Engineer: The target is an ArsC family transcriptional regulator: MLKFYGIKNCNSVKKAMDYLNSKQIEFEFLDIKKLDEETLDFWLSKRSVLELVNTAGMSARKLGLNKEKLQNLSQDEIKVMILQNPTLIKRPLIVKDDEVFIAKEYESF
The starting nanobody, numbered sequentially along its chain, is: QLQLVESGGGLVQAGGSMRLSCAASRNVYNYVMGWHRQAPGKQRELVAKILQHRIRYADSVKGRFTISRDNTKNTVYLQMNSLKVEDTAVYYCAARQLLEPPYYWGQGTQVTVSS

Predicted structure:
Amino acid sequence: MLKFYGIKNCNSVKKAMDYLNSKQIEFEFLDIKKLDEETLDFWLSKRSVLELVNTAGMSARKLGLNKEKLQNLSQDEIKVMILQNPTLIKRPLIVKDDEVFIAKEYESF
Amino acid sequence: QLQLVESGGGLVQAGGSMRLSCAASRNVYNYVMGWHRQAPGKQRELVAKILQHRIRYADSVKGRFTISRDNTKNTVYLQMNSLKVEDTAVYYCAARQLLEPPYYWGQGTQVTVSS
Repeated sequence: MLKFYGIKNCNSVKKAMDYLNSKQIEFEFLDIKKLDEETLDFWLSKRSVLELVNTAGMSARKLGLNKEKLQNLSQDEIKVMILQNPTLIKRPLIVKDDEVFIAKEYESF
Repeated sequence: QLQLVESGGGLVQAGGSMRLSCAASRNVYNYVMGWHRQAPGKQRELVAKILQHRIRYADSVKGRFTISRDNTKNTVYLQMNSLKVEDTAVYYCAARQLLEPPYYWGQGTQVTVSS
């Protein structure tokens, strides 16, 4: 069963759920705002922070975060920032077969 | 405006122990808090840092020094064991927020280790 991380009031998340439902793909919806460190460690073992973080969104703007600043953070600082601001992660994030898919990558399912 | 006040320094014989305290004027759980030291004629160097529960040490002090915090007192500690003469320095507490300069520094506290 897929693990689907997102926020239900997000247009990109709604589109992804509609796509999966149209393909009769079962998934467990998980609230990304409840992200814990163990889950984040798993995601970072599969994808880089530059792939996972949306530096163009509202969450990044509120923090004054850009790609340059993100590249200059230590691993510890990255984890603290994301755990405190999980909406920085590109949505949806889907775990399928121990792999991590983000944004529109679900369209290959 | 964050203020940092160090205390606990002094004279100690080699092999002894000492604990430094850094009292912050407000909650610093989300700051990168650290201890730095500067020996006479040397550059200031990082000794230890803490961000929430994440801790890092300089190689020269691993196994001998322990950084910790008490968030109810807005205080960060440096427990120094098995002290050596080369640990003699002025120790500074430092803080910074993520993504933002500047660093905030205390005035320093002298630690002198006699042989």

Analyst: The structures and the effect of each mutation are inferred from computed predictions, not from measurements.

Engineer: The first step is Q52F/R96Y/L98V, with one mutation in the nanobody's CDR2 loop and two in CDR3. What happens?

Analyst: Predicted binding is reduced. The binder gains two aromatic rings, loses a positive charge and has a leucine shortened. Neither version can be placed reliably on the target, so contacts offer no explanation. The starting design remains the parent sequence.

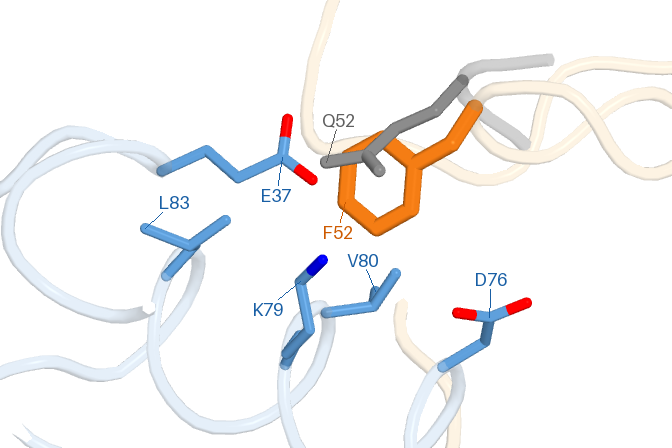
Q52F near target Glu37, Asp76, Lys79 and Val80, with the old binder laid onto the new pose, the old side chain in gray, the new in orange and target residues in blue. These views use one predicted model apiece and draw its polar contacts as dashes; a bond that most other predictions lack is treated as absent in the text.

Engineer: What about Q52W/L99W, which puts a tryptophan in both CDR2 and CDR3?

Analyst: The modelled interaction gets weaker. Tryptophan needs much more room than glutamine or leucine, but the binding geometry is uncertain before and after, so I can't say whether either ring is crowded.

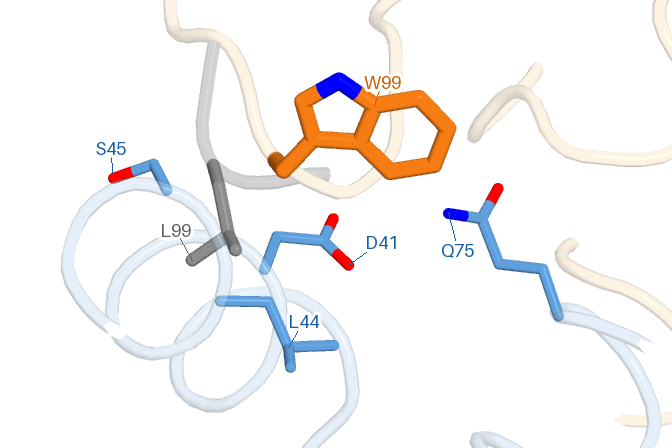
L99W near target Asp41, Leu44, Ser45 and Gln75, with the old binder laid onto the new pose.

Engineer: How does V32R/L98Y fare?

Analyst: It is expected to reduce affinity. A small hydrophobic residue in CDR1 becomes long and charged, while a CDR3 leucine becomes aromatic. There is still no dependable arrangement of the complex, and the two effects can't be separated.

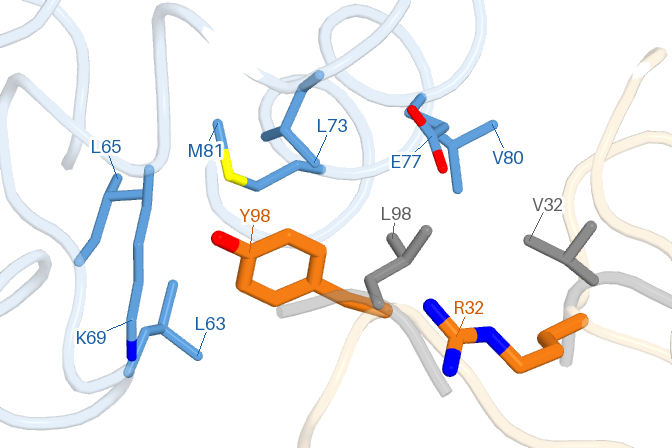
V32R/L98Y with target Leu63, Leu65, Leu73, Glu77, Val80 and Met81.

Engineer: And R96K alone, in CDR3?

Analyst: That is predicted to be harmful. Lysine keeps the positive charge but replaces arginine's flat guanidinium group with a compact amine. This suggests that charge alone is not enough here, though there are no trustworthy contacts to check that against.

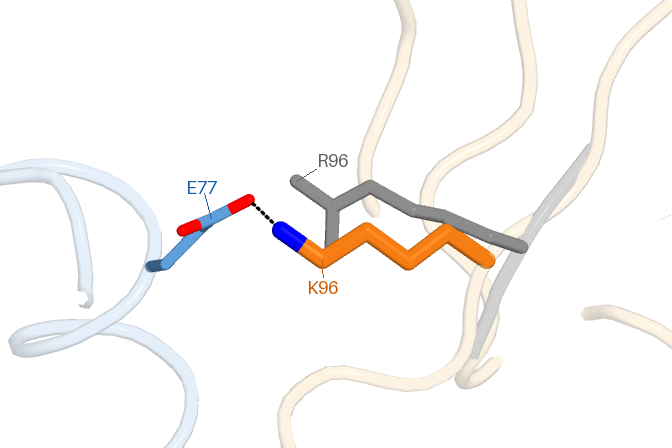
R96K beside target Glu77.

Engineer: What does V32T do in CDR1?

Analyst: Predicted binding is essentially unchanged. Threonine has nearly the shape of valine, with a hydroxyl in place of one methyl, which may be why it is tolerated. The binder's placement stays unresolved, and the parent sequence keeps Val32.

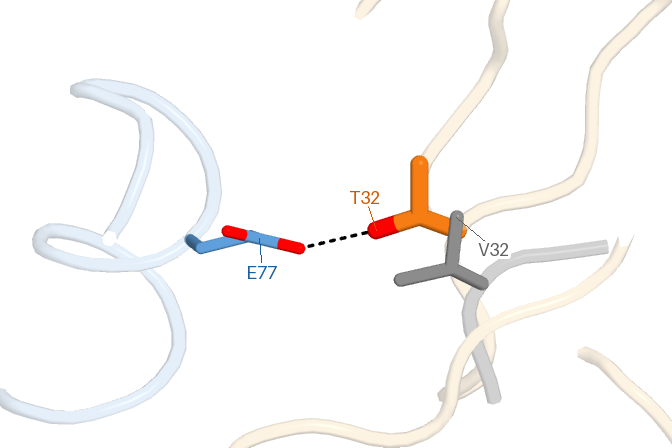
V32T beside target Glu77.

Engineer: The next step pairs a CDR1 mutation with one in CDR3, N30S/R96L. What is the result?

Analyst: The pair weakens the modelled interaction. One polar side chain is shortened and a charged one turns hydrophobic. With no settled geometry for either version, I can't trace the loss to a contact.

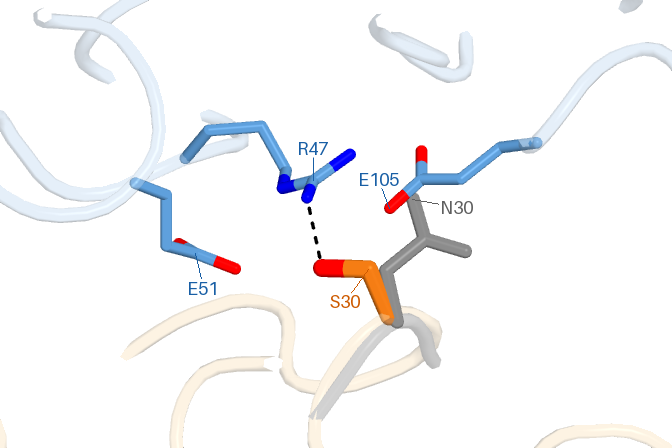
N30S near target Arg47, Glu51 and Glu105, with the old binder laid onto the new pose.

Engineer: What about R54Y, in CDR2?

Analyst: Predicted binding is improved, and the nanobody now takes a well-defined position. Its Tyr54 hydrogen-bonds to target Glu37 and lies against that residue and the target's Asp76, Lys79 and Val80, all in helices. Tyrosine probably suits this mixed surface because the ring can cover the valine and the carbon portions of the charged side chains while still offering a polar group. R54Y goes into the parent sequence.

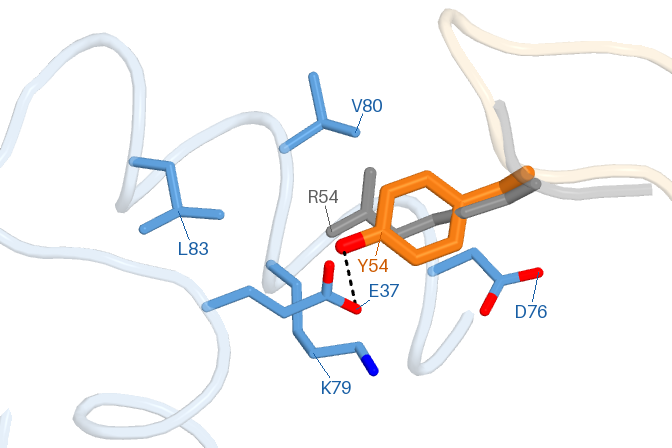
R54Y among target Glu37, Asp76, Lys79, Val80 and Leu83.

Engineer: From that parent sequence, how does N30T/H53K/Y54R do?

Analyst: The modelled interaction gets much weaker. In the parent sequence, Asn30 in CDR1 hydrogen-bonds to target Gln84, while His53 and Tyr54 in CDR2 both hydrogen-bond to target Glu37. With all three replaced, the binder has no reliable placement. Undoing the tyrosine plausibly contributes, but the other mutations may too.

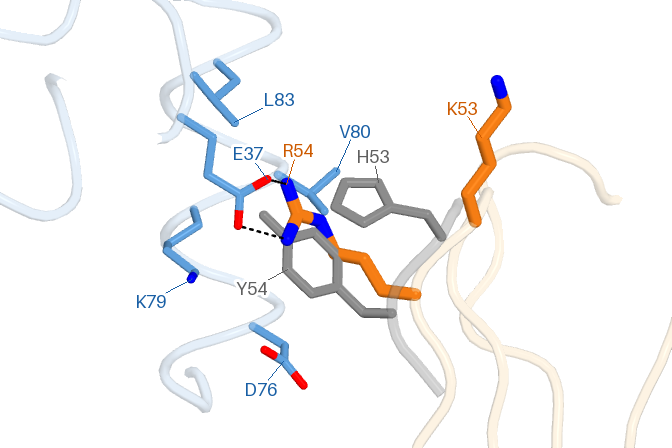
H53K/Y54R with target Glu37, Asp76, Lys79 and Val80.

Engineer: Y54L/Q97E/P102E puts leucine in CDR2 and two glutamates in CDR3. What follows?

Analyst: It is expected to reduce affinity sharply. Leucine can't make the side-chain hydrogen bonds open to binder Tyr54, and the complex becomes poorly defined. The binder's Gln97 and Pro102 have no persistent target contacts to lose, although an effect of the added charges can't be excluded.

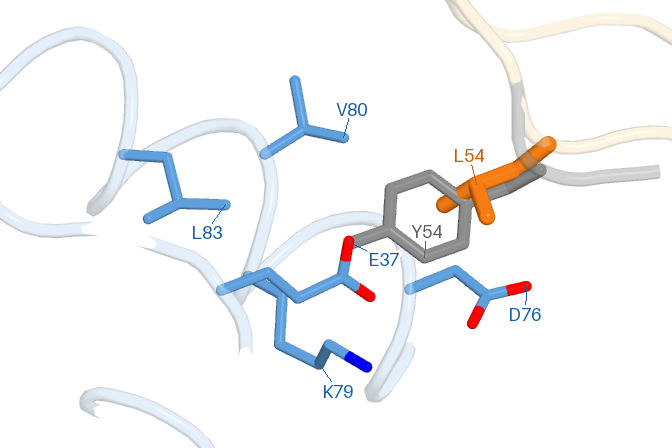
Y54L with target Glu37, Asp76, Lys79, Val80 and Leu83.

Engineer: Back in CDR1, what happens with V32Y?

Analyst: Predicted binding is greatly reduced. Binder Val32 rests against target Glu77, and with tyrosine there the nanobody no longer settles in a clear position. I infer that space is limited. That fits the earlier steps, where similarly sized threonine is predicted to be harmless and bulky arginine is part of a harmful pair.

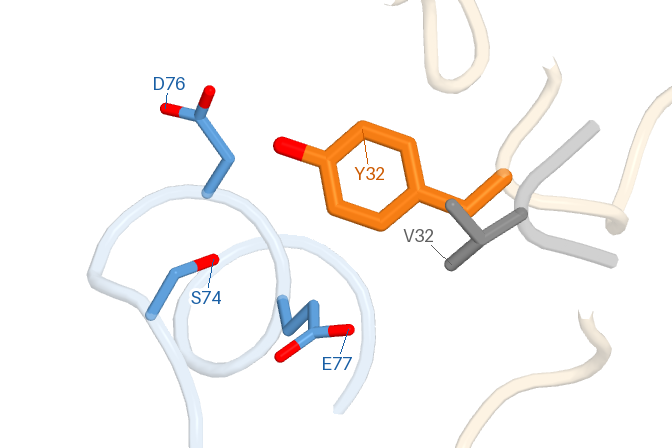
V32Y near target Ser74, Asp76 and Glu77.

Engineer: What comes of L98I/P102T, both in CDR3?

Analyst: Together they are expected to enhance affinity. Binder Leu98 touches target Glu77, Val80 and Met81, whereas Ile98 keeps the first two and trades Met81 for Leu73, in a target loop. Isoleucine branches closer to the backbone and may fit this largely hydrophobic patch better. Binder position 102 makes no lasting contact either way, but replacing proline could alter the loop, so neither mutation gets sole credit. Both are carried forward.

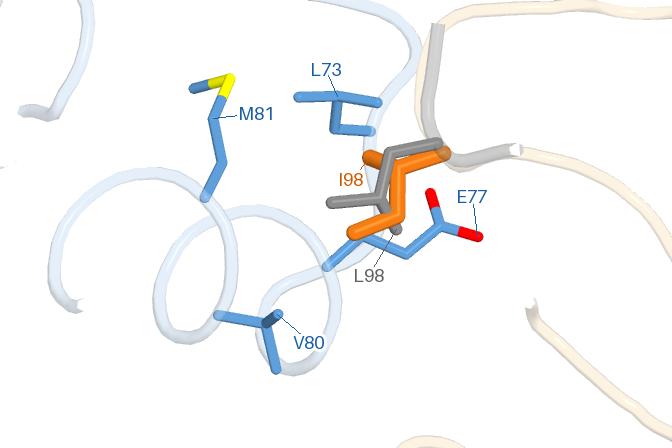
L98I with target Leu73, Glu77, Val80 and Met81.

Engineer: Then M33V/P101E/T102D, with one mutation in CDR1 and two in CDR3?

Analyst: The modelled interaction gets stronger, and this becomes the parent sequence. None of the three positions consistently touches the target before or after, so contacts don't explain the gain. Changes in loop shape or overall charge are possible causes.

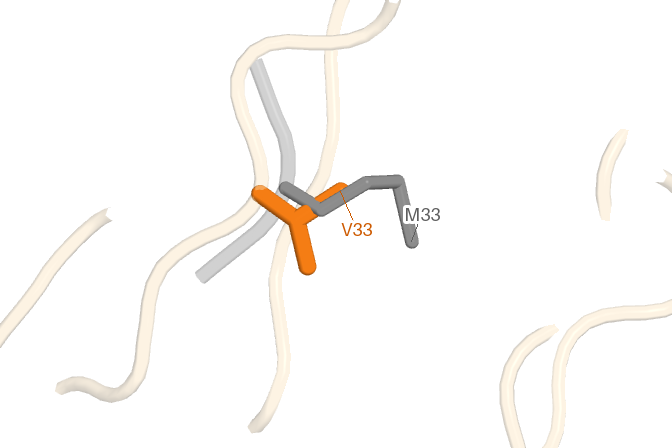
M33V, with no target residue close enough to be drawn.

Engineer: How does Y54R/Q97E compare with this parent sequence?

Analyst: It is predicted to be very harmful. Binder Arg54 forms a salt bridge with target Glu37 and still touches Asp76 and Val80, but it lacks the tyrosine's packing against Glu37 and Lys79. The neighbouring binder His53 also loses its hydrogen bond to Glu37, while position 97 stays without a regular contact. The salt bridge apparently fails to make up for those losses, though Q97E may share the blame.

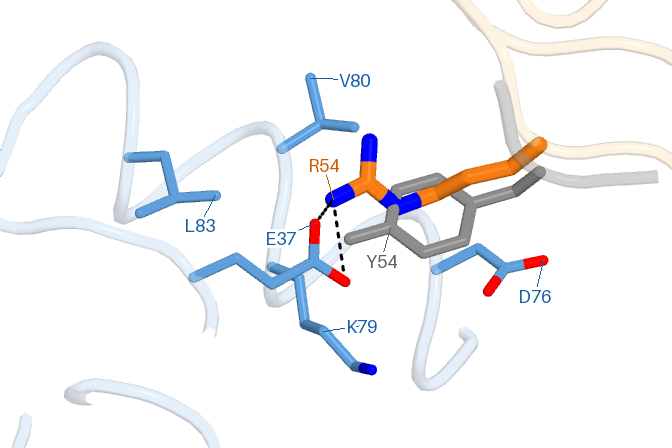
Y54R among target Glu37, Asp76, Lys79, Val80 and Leu83.

Engineer: What about Y54H/L99E, in CDR2 and CDR3?

Analyst: Predicted binding is reduced by a wide margin, and the placement becomes uncertain. In the parent sequence, Leu99 sits against the target's loop residues Leu63, Leu65 and Leu73 and its helical Met81. A charged glutamate would likely be costly to bury there. Histidine also has less reach than tyrosine, so either mutation could be responsible.

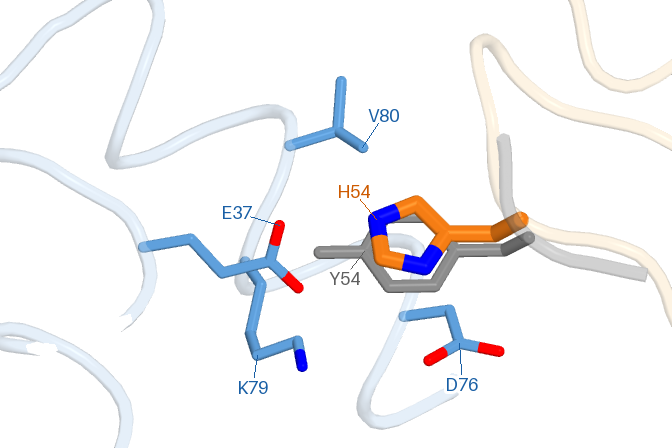
Y54H with target Glu37, Asp76, Lys79 and Val80.

Engineer: And L51I/R96E, in the same two loops?

Analyst: That makes the modelled interaction far weaker, with no dependable geometry left. In the parent sequence, Leu51 contacts target Glu77 and Val80, and Arg96 forms a salt bridge with that same Glu77. Reversing the charge would bring two acids together, which is a likely cause, but the effect of L51I isn't isolated.

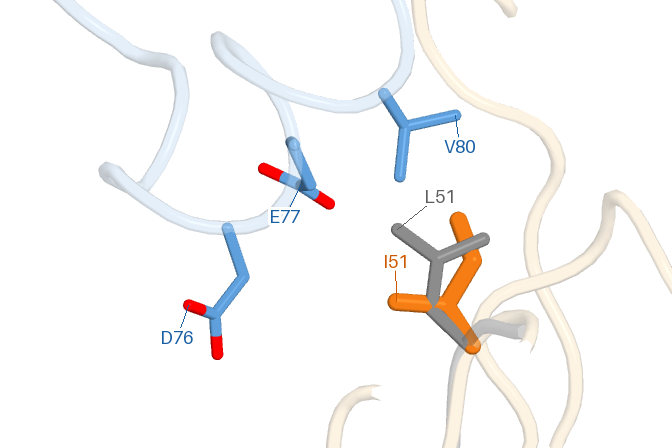
L51I near target Asp76, Glu77 and Val80.

Engineer: What does Y54L do by itself?

Analyst: It is expected to reduce affinity. The binder stays in place, but its Leu54 touches only target Asp76. The hydrogen bond to target Glu37 is gone, along with the packing against Glu37, Lys79 and Val80. Hydrophobicity alone seems a poor substitute for tyrosine's long ring and hydroxyl.

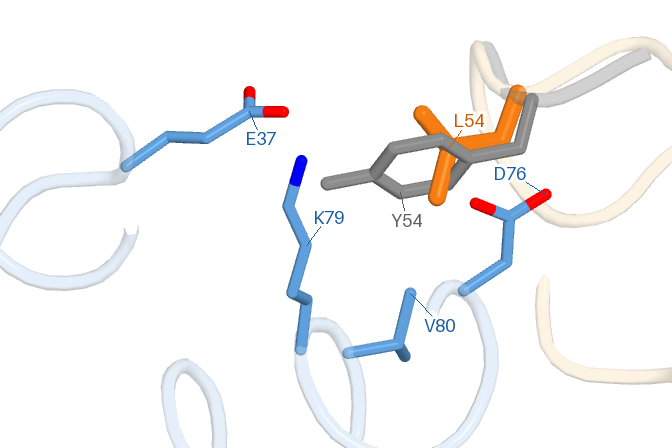
Y54L beside target Glu37, Asp76, Lys79 and Val80.

Engineer: And R96D as a single mutation?

Analyst: Predicted binding is severely reduced. The salt bridge from binder Arg96 to target Glu77 is no longer possible, and the complex loses its defined arrangement. Aspartate is short and would probably repel the glutamate. This step shows that a change at position 96 is enough to cause a large predicted loss.

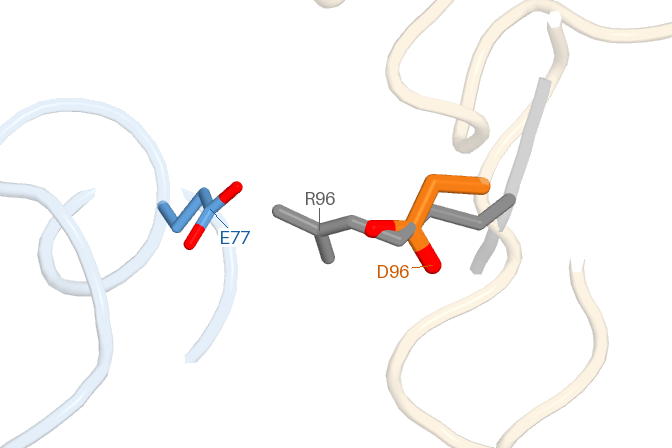
R96D beside target Glu77, with the variant laid onto the pose of the parent sequence.

Engineer: How does R56F/R96K turn out, with phenylalanine in CDR2 and lysine in CDR3?

Analyst: The combination is predicted to be strongly harmful. Binder Arg56 forms a salt bridge with target Asp76, whereas Phe56 finds no stable partner. Binder Lys96 keeps the salt bridge to target Glu77. The missing charge pair is a plausible cause, but R96K alone reduces predicted binding in the starting design, so it may cost something here too.

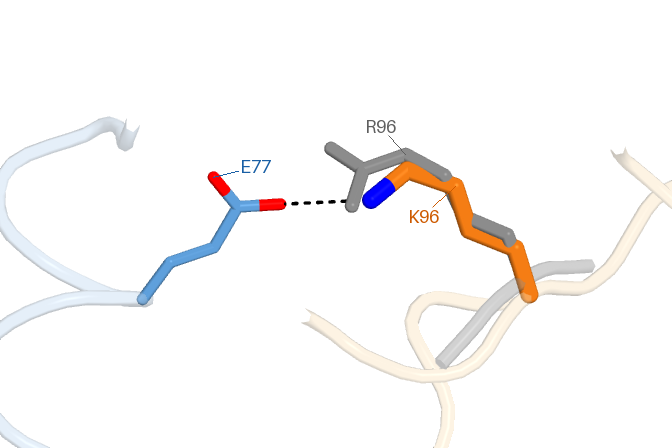
R96K next to target Glu77.

Engineer: What about L51W/H53N/R56N, all within CDR2?

Analyst: The modelled interaction gets far weaker, and the binder can't be positioned with confidence. Tryptophan may be too large for the space that binder Leu51 fills against target Glu77 and Val80. The asparagines replace His53, which hydrogen-bonds to target Glu37, and Arg56, which pairs with target Asp76. Their separate contributions are unknown, and the parent sequence stands.

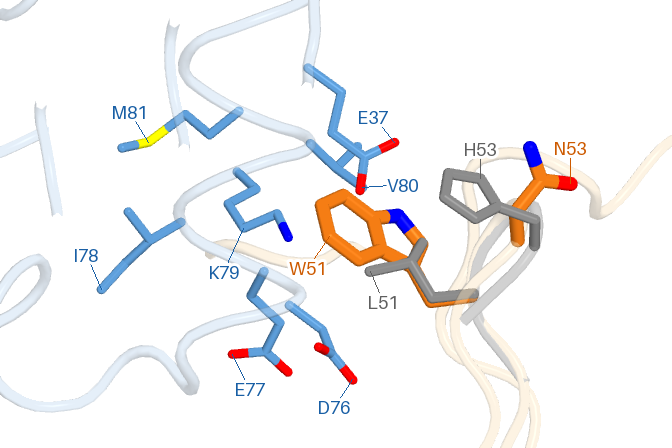
L51W/H53N near target Glu37, Asp76, Glu77 and Val80, with the variant laid onto the pose of the parent sequence.

Engineer: Which design ranks highest overall?

Analyst: It is the one carrying M33V/R54Y/L98I/P101E/P102D relative to the start. Its predicted binding is greatly improved, and its interface is modelled with confidence. The sequence is: QLQLVESGGGLVQAGGSMRLSCAASRNVYNYVVGWHRQAPGKQRELVAKILQHYIRYADSVKGRFTISRDNTKNTVYLQMNSLKVEDTAVYYCAARQILEEDYYWGQGTQVTVSS

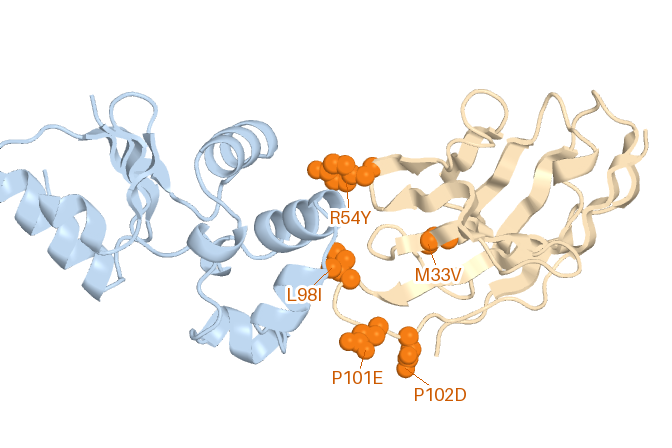
The whole final complex, with the target in pale blue, the binder in pale orange and the side chains that differ from the start as orange spheres.

Engineer: So what does this target want from a binder?

Analyst: The predictions favor a binder that engages three acidic residues on the target's helices and covers the hydrophobic surface beside them. Tyrosine at binder position 54 has the clearest support, since it hydrogen-bonds to target Glu37 while spanning Asp76, Lys79 and Val80. Arginines at binder positions 56 and 96 pair with target Asp76 and Glu77 respectively. The binder's His53 and Asn30 add hydrogen bonds to target Glu37 and Gln84, though neither is varied alone.

For packing, the favored design has aliphatic side chains in CDR3, with Ile98 against target Leu73, Glu77 and Val80, and Leu99 against target Leu63, Leu65, Leu73 and Met81. Binder Leu51 and Gln52 help cover target Val80, and a small residue such as valine at binder position 32 fits beside target Glu77.

The predictions disfavor bulk at binder position 32, arginine or leucine at 54, and an acid at 96, where even lysine falls short in the starting design. Combined mutations also argue, less directly, against a charge at 99, a large ring at 51 or 52, and giving up the arginine at 56.